# Substitutions in an antibody Fv against a DUF1027 protein

The target was a DUF1027 domain-containing protein from Bacillales.

Target sequence: MFEVDGQTYNVVEDYRDGFNEEAFKQRYSDILGKYDFIVGDWGYDQLRLKGFYDDQNNKATFDTKASTINDYLLEYCNFGCAYFIVQRVEK

Starting Fv, numbered sequentially along each chain: VH: QVQLVQSGAEVKKPGSSVKVSCKASGYTSHNFRINWVRQAPGQGLEWMGWINLYLGLLYYNPKFKGRVTITADKSTSTAYMELSSLRSEDTAVYYCARNLYSTKRMYWGQGTTVTVSS VL: DIVMTQSPDSLAVSLGERATINCRSSQSLTTRNGNTFFEWYQQKPGQPPKLLIYKAPNLDSGVPDRFSGSGSGTDFTLTISSLQAEDVAVYYCFHYSVLPYTFGGGTKVEIK

Co-folded model of the target and the binder:
């Protein structure tokens, strides 16, 4: 578990040692706090963060459902880049 | 302390299918990737694929794609591997194995012996 | 696929003597950042594999000091400085650099 911007997260996936807490905090913005999951990938020169909702969350759209994370990773790094997934811990 | 407990040994006929379970116990929400590895008698280890137990993200080794189905039930912390169209060369011990995020250590289940014979 | 080639296939060593096992990968397992996606496993009859060495030189918790790992890139070595009876096993190298993951063919270590 770790904290950023008043939110608590668990790392739930870590591919090729992609998770770096310092890098995550540097790239984090408060708009990511609304999501249930945040995917970080190193497909380009620097860390990219993208938010996703649990599929049952009524805020989820076609491209923000957690069930589409696999397609996102396939499109943006074809499992050839390091990546991680964090889940927001609810009280 | 996390334990992986696999389903019991199975004897199957050629052409049938087998489904092996792997339950993670003593666990919290931090355990998310299960690997499947098999070992034929007297042979080496062969990686089959993985699934993220919580999210259902998965990858199949292309060698097994089309015959293997890996699934998960996050409510029971259980992963499943189903191998179809069984052949005698599928006789093996099937292991599940996972990484703990905090230690990066891989923990292995006890193995499930699948014997394919007529 | 990355091919992991172990040598020798089998090795007979007297108790207390040095055993050396090599593994070569068909592609580098070390990234530009210095991360190495390589492990050594020990497997005794009837048991699942047990992690010995991770990221090439690092001993896993509880592994005796007589085990050591070295190497980077494509060439890796497992050394048992003074072979003990309980070290009789098959040793496997393993990579998790890119999918699919693969194991080496194994090296059987026996007492001479």

All structures were computed, and effects on binding were estimated from their modelled interfaces rather than measured.

## 1. VH 33

The first candidate changed R to V at position 33 of VH, and predicted binding was reduced. In CDR-H1, the arginine had formed a salt bridge with target E13. Valine cannot pair with a carboxylate, but the candidate had no reliable pose to show whether that caused the decline.

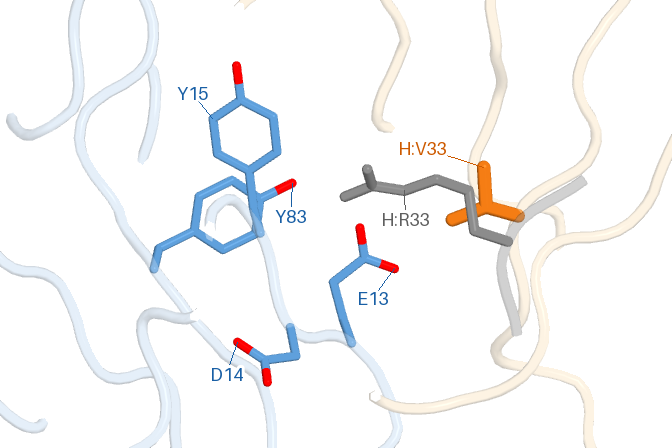
R (gray) to V (orange) at VH position 33, with target E13, D14, Y15 and Y83 in blue. Only one of the repeated predictions is pictured each time, with dashes for its possible hydrogen bonds; the text counts only contacts that most of the models share.

## 2. VH 58 and 101

Two VH substitutions, L to S at position 58 and Y to L at position 101, left predicted binding essentially unchanged. VH S58 made a backbone hydrogen bond to target N70, which leucine had only grazed. In CDR-H3, packing at position 101 moved from target V11 and D14 to V12 and E13. The starting design remained the baseline.

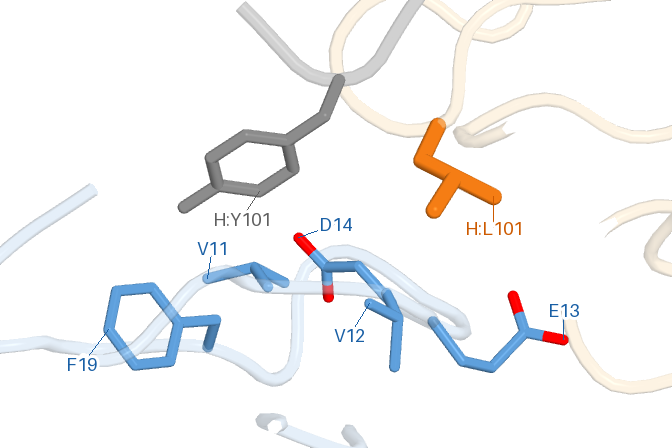
Y to L at VH position 101, with target V11, V12, E13 and D14.

## 3. VH 50 and 52

With W to K at position 50 and N to H at position 52, both in VH, the candidate was less likely to bind, by the model. VH N52 had hydrogen-bonded to target E13 and the V12 backbone, while VH W50 brushed target E13 and Y83. No dependable pose emerged. Histidine may have fitted those hydrogen bonds poorly, although the lysine could also have been responsible.

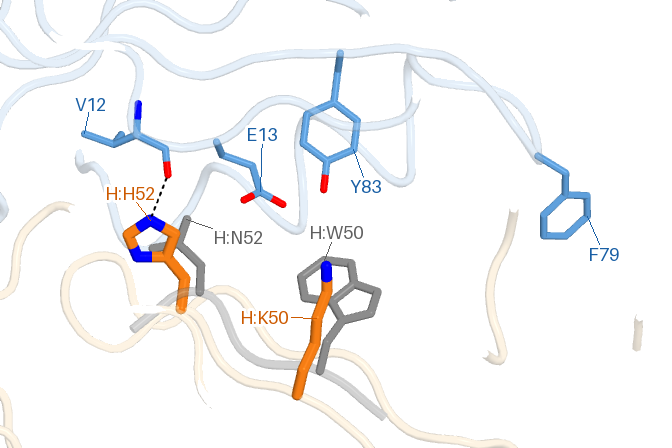
W to K at VH position 50 and N to H at 52, with target V12, E13, F79 and Y83.

## 4. VH 101 and VL 37

Y to V at VH position 101, together with F to W at VL position 37, improved predicted binding. VH V101 lay against target V12, E13 and D14, whereas tyrosine had met V11 and D14. VL W37 kept phenylalanine's contact with target D17 but not R16.

Elsewhere, VH L57 gained packing against target E13, L73 and F79, while VH K104 and VL K55 lost their salt bridges to target aspartates. Better packing plausibly outweighed those charge pairs. Both substitutions entered the baseline, their separate contributions unknown.

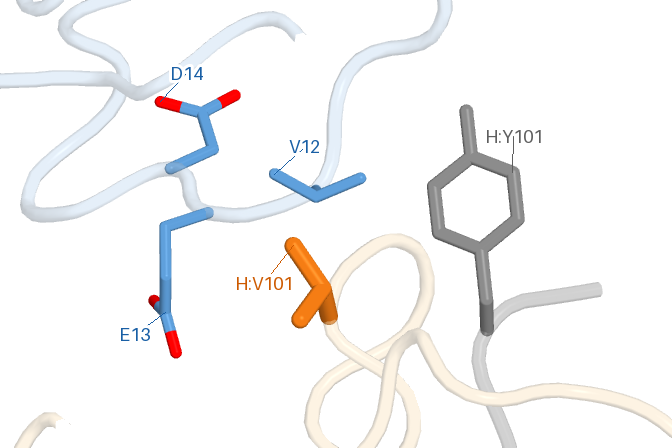
Y to V at VH position 101, the old binder superposed on the new pose, with target V12, E13 and D14.

## 5. VL 33 and 101

This candidate carried N to R at position 33 and Y to R at position 101 of VL. Predicted binding fell. VL R33 still rested against target D17 but lacked asparagine's hydrogen bond to its backbone, and VL R101 gave up a faint contact with target Y15. The short amide perhaps suited this target loop better.

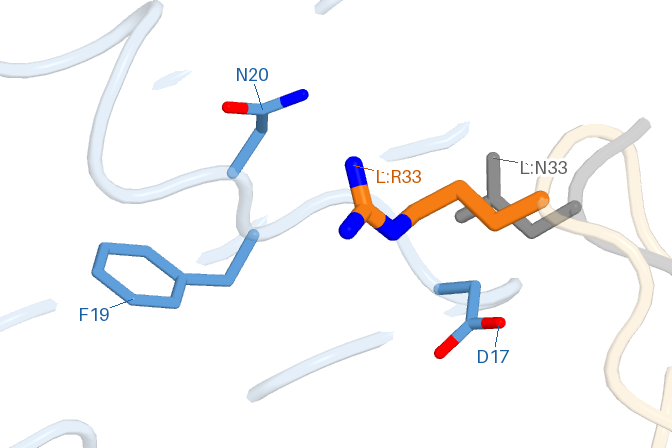
N to R at VL position 33, with target D17, F19 and N20.

## 6. VL 97

On its own, S to L at VL position 97 reduced predicted binding. Both side chains only skimmed target Y15 and R16, so local contacts offered no explanation. The cost may have been indirect: despite new contacts elsewhere, VH L57 lost its packing against target L73, F79 and Y83.

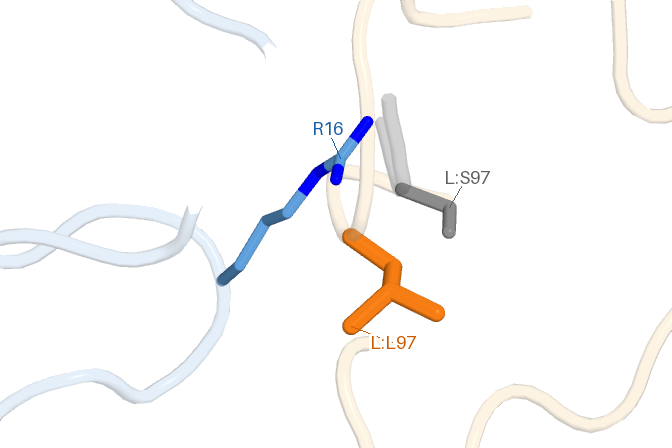
S to L at VL position 97, with target R16.

## 7. VH 59 and VL 97

Y to R at VH position 59 and S to R at VL position 97 made binding less likely, by the model. VH 59 exchanged packing against target F79 for a hydrogen bond to N70, and VH L57 also left that ring. VL R97 brought positive charge close to target R16. Lost hydrophobic contact and repulsion were both plausible causes.

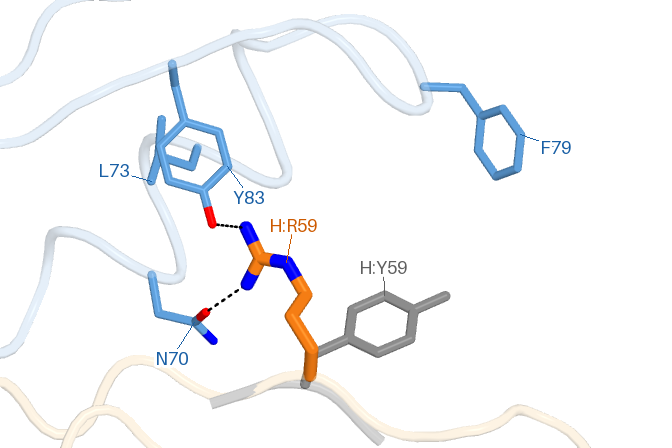
Y to R at VH position 59, with target N70, L73, F79 and Y83.

## 8. VH 31 and VL 101

When N to L at VH position 31 accompanied Y to D at VL position 101, predicted binding was reduced. VH N31 had rested on target V12, and VL Y101 had lightly touched target Y15. The candidate could not be placed reliably, leaving the cause unresolved.

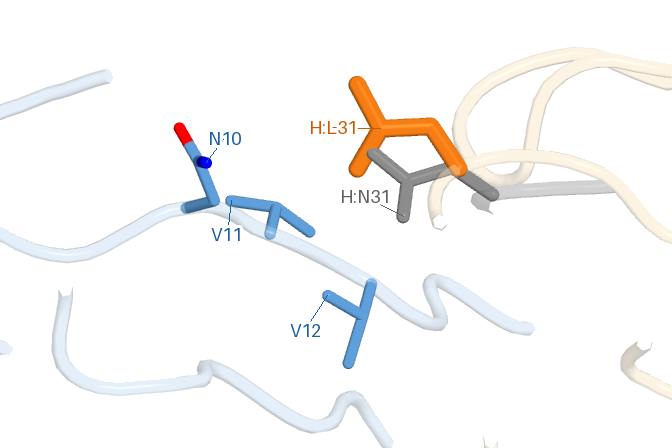
N to L at VH position 31, with target N10, V11 and V12.

## 9. VH 33 and 58

In VH, R to G at position 33 and L to I at position 58 made little difference to predicted binding. The arginine's salt bridge to target E13 disappeared, as did the backbone hydrogen bond from VH 58 to target N70. However, VH K104 now paired with target E13, and VH W50 packed against it. Neighbors apparently could compensate here, in a way they may not have with valine on the earlier baseline. Neither substitution was kept.

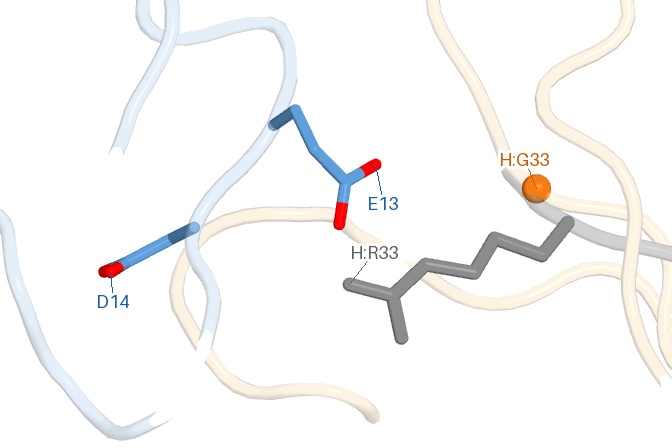
R to G at VH position 33, with target E13 and D14.

## 10. VH 55 and VL 31

Combining L to M at VH position 55 with T to Y at VL position 31 sharply reduced predicted binding. VH L55 had packed against target F37 and I85, and VL T31 had hydrogen-bonded to target D17. Either longer side chain might have disturbed its site, but no trustworthy pose was available to tell.

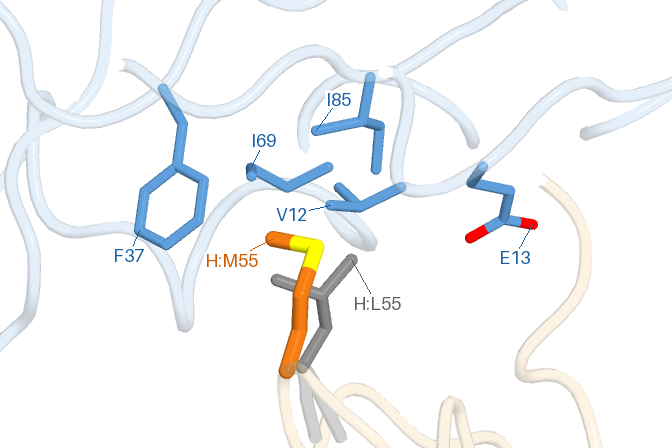
L to M at VH position 55, with target V12, F37, I69 and I85.

## 11. VH 33 and 57

The candidate with R to K at VH position 33 and L to P at VH position 57 was less likely to bind, by the model. Lysine preserved the salt bridge to target E13. Proline replaced leucine's broad packing across target E13, N70, L73, F79 and Y83 with a backbone hydrogen bond to N70. That loss seemed the likelier cause, though it was not isolated.

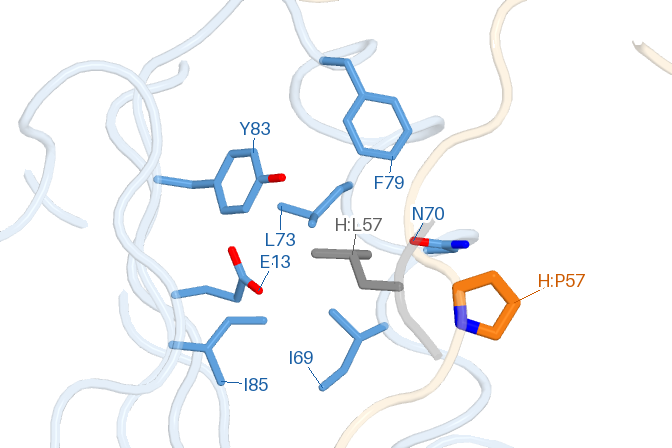
L to P at VH position 57, with target E13, N70, L73, F79 and Y83.

## 12. VH 55 and 104

After L to V at position 55 and K to Q at position 104 of VH, predicted binding was about the same. VH V55 met target V12 instead of F37 and I85, and VH Q104 lost a marginal contact with target D14. VL T31, N33 and N35 also lost contacts with target D17, at no evident net cost. The baseline stood.

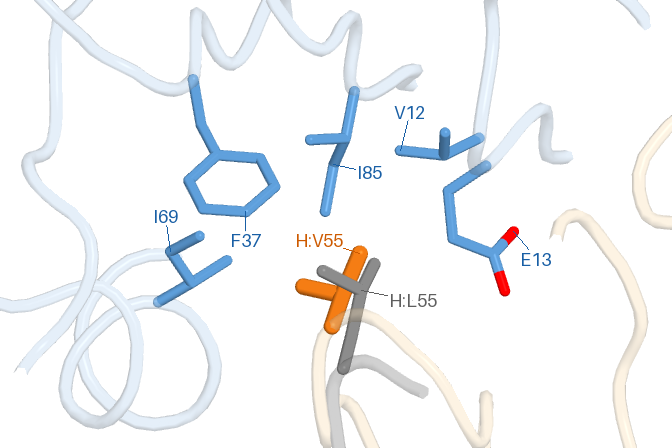
L to V at VH position 55, with target V12, F37 and I85.

## 13. VL 96

A single substitution, Y to W at VL position 96, improved predicted binding and was carried forward. Neither ring made a persistent contact with the target. Instead, VL T31 and R32 gained packing against target D17, and VL W37 gained a hydrogen bond to it. The larger ring in CDR-L3 may have helped settle CDR-L1 around that aspartate.

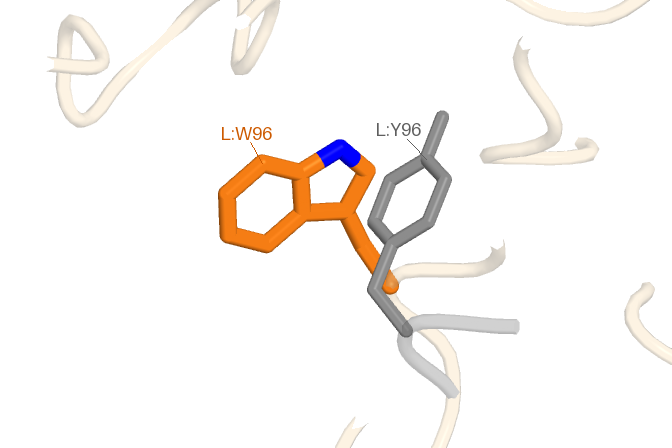
Y to W at VL position 96, with no target residue near enough to draw.

## 14. VH 54 and 57

Y to F at position 54 and L to V at position 57 of VH gave a candidate more likely to bind, by the model. VH F54 shed tyrosine's glancing contacts with target F37, D54 and Q87. VH V57 retained only target I69 from leucine's broad footprint, while VH L55 gained target V12. The narrower contacts did not readily explain the improvement. The pair joined the baseline.

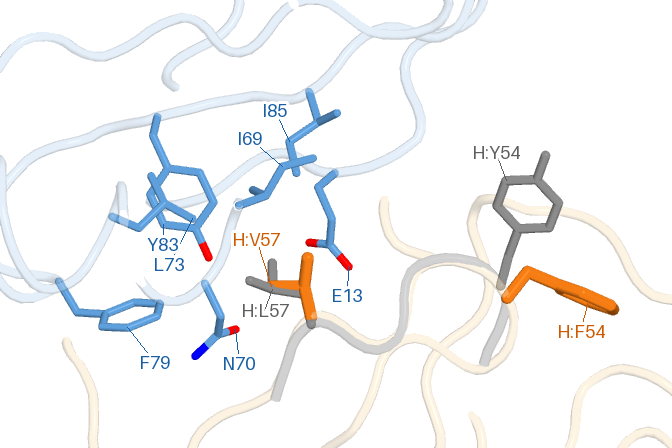
Y to F at VH position 54 and L to V at 57, with target I69, N70, L73 and F79.

## 15. VH 30, 54 and 55

Three VH substitutions came together: H to N at position 30, F to I at position 54 and L to V at position 55. Predicted binding improved, and all were kept.

VH N30 gave up histidine's contacts with target V12 and Q87. VH I54 now packed against target V12, while VH V55 left that residue but held target F37 and I85. VH K104 gained a hydrogen bond to the target D14 backbone. Compact, branched side chains may have fitted these hydrophobic strand residues better, though no single substitution could be credited.

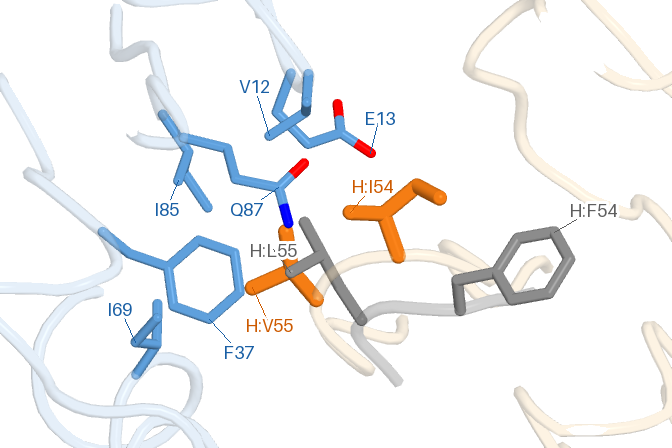
F to I at VH position 54 and L to V at 55, with target V12, F37, I85 and Q87.

## 16. VH 101 and 105

With V to S at position 101 and R to L at position 105 of VH, binding was far less likely, by the model. Serine lost valine's packing against target V12 and E13; neither residue at VH 105 engaged the target consistently. The pose shifted, costing hydrogen bonds from VH K104 to target D14 and from VL T31 to target D17. Losing a nonpolar anchor could explain this, as could an indirect effect of removing arginine.

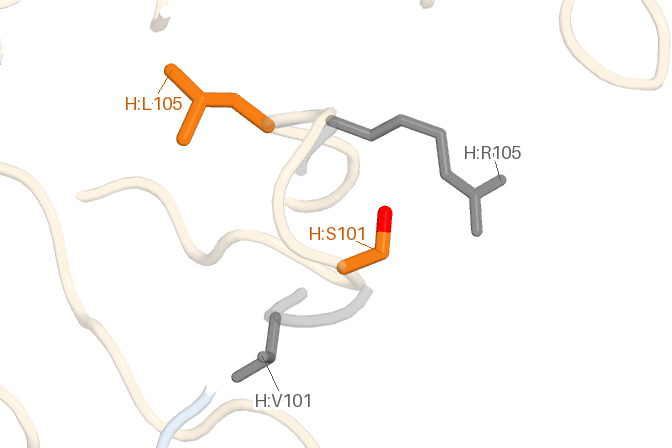
V to S at VH position 101 and R to L at 105, the old binder superposed on the new pose, with no target residue near enough to draw.

## 17. VH 57

Changing V to L at VH position 57 left predicted binding essentially unchanged. Leucine kept target I69 and regained E13, N70, L73, F79 and Y83, yet the wider footprint brought no clear advantage. The baseline retained valine.

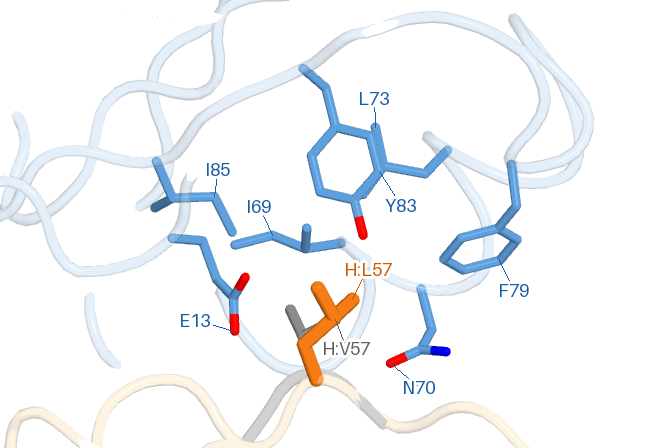
V to L at VH position 57, with target E13, I69, N70, L73, F79 and Y83.

## The resulting design and the target's preferences

Candidate 15 was the overall best, with predicted binding greatly improved over the start and a confidently modelled interface. It carried N30, I54, V55, V57 and V101 in VH, and W37 and W96 in VL.

Final sequence: VH: QVQLVQSGAEVKKPGSSVKVSCKASGYTSNNFRINWVRQAPGQGLEWMGWINLIVGVLYYNPKFKGRVTITADKSTSTAYMELSSLRSEDTAVYYCARNLVSTKRMYWGQGTTVTVSS VL: DIVMTQSPDSLAVSLGERATINCRSSQSLTTRNGNTWFEWYQQKPGQPPKLLIYKAPNLDSGVPDRFSGSGSGTDFTLTISSLQAEDVAVYYCFHWSVLPYTFGGGTKVEIK

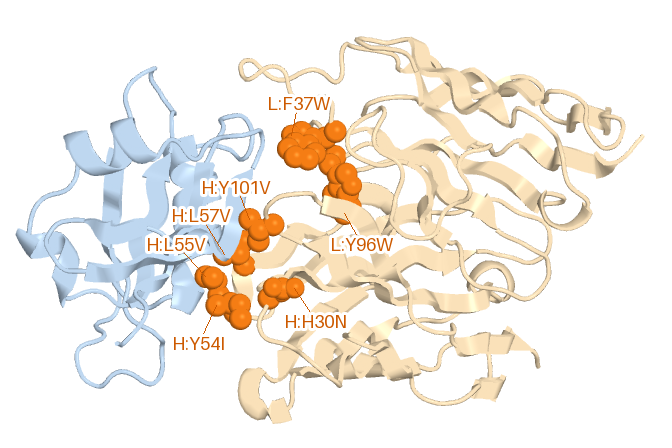
The final complex, with the target pale blue, the binder pale orange and side chains differing from the start as orange spheres.

The predictions favored branched, nonpolar side chains at the heart of the interface: VH 54 and 101 against target V12, VH 55 against target F37 and I85, and valine or leucine at VH 57 against target I69. VH Y59 added aromatic packing against target F79, and VL V98 and L99 met target R16 and Y15.

They also favored partners for the target's carboxylates. Target E13 took a hydrogen bond from VH N52 and a positive charge, usually from VH 33. Target D17 sat among VL T31, N33, N35 and W37, perhaps with indirect help from VL W96.

The predictions disfavored valine at VH 33 and leucine at VL 97. On the weaker evidence of paired substitutions, they also argued against positive charge beside target R16, proline at VH 57, serine at VH 101, charged residues at VL 101, and bulky replacements for the short hydrogen-bonding side chains at VH 52, VL 31 and VL 33.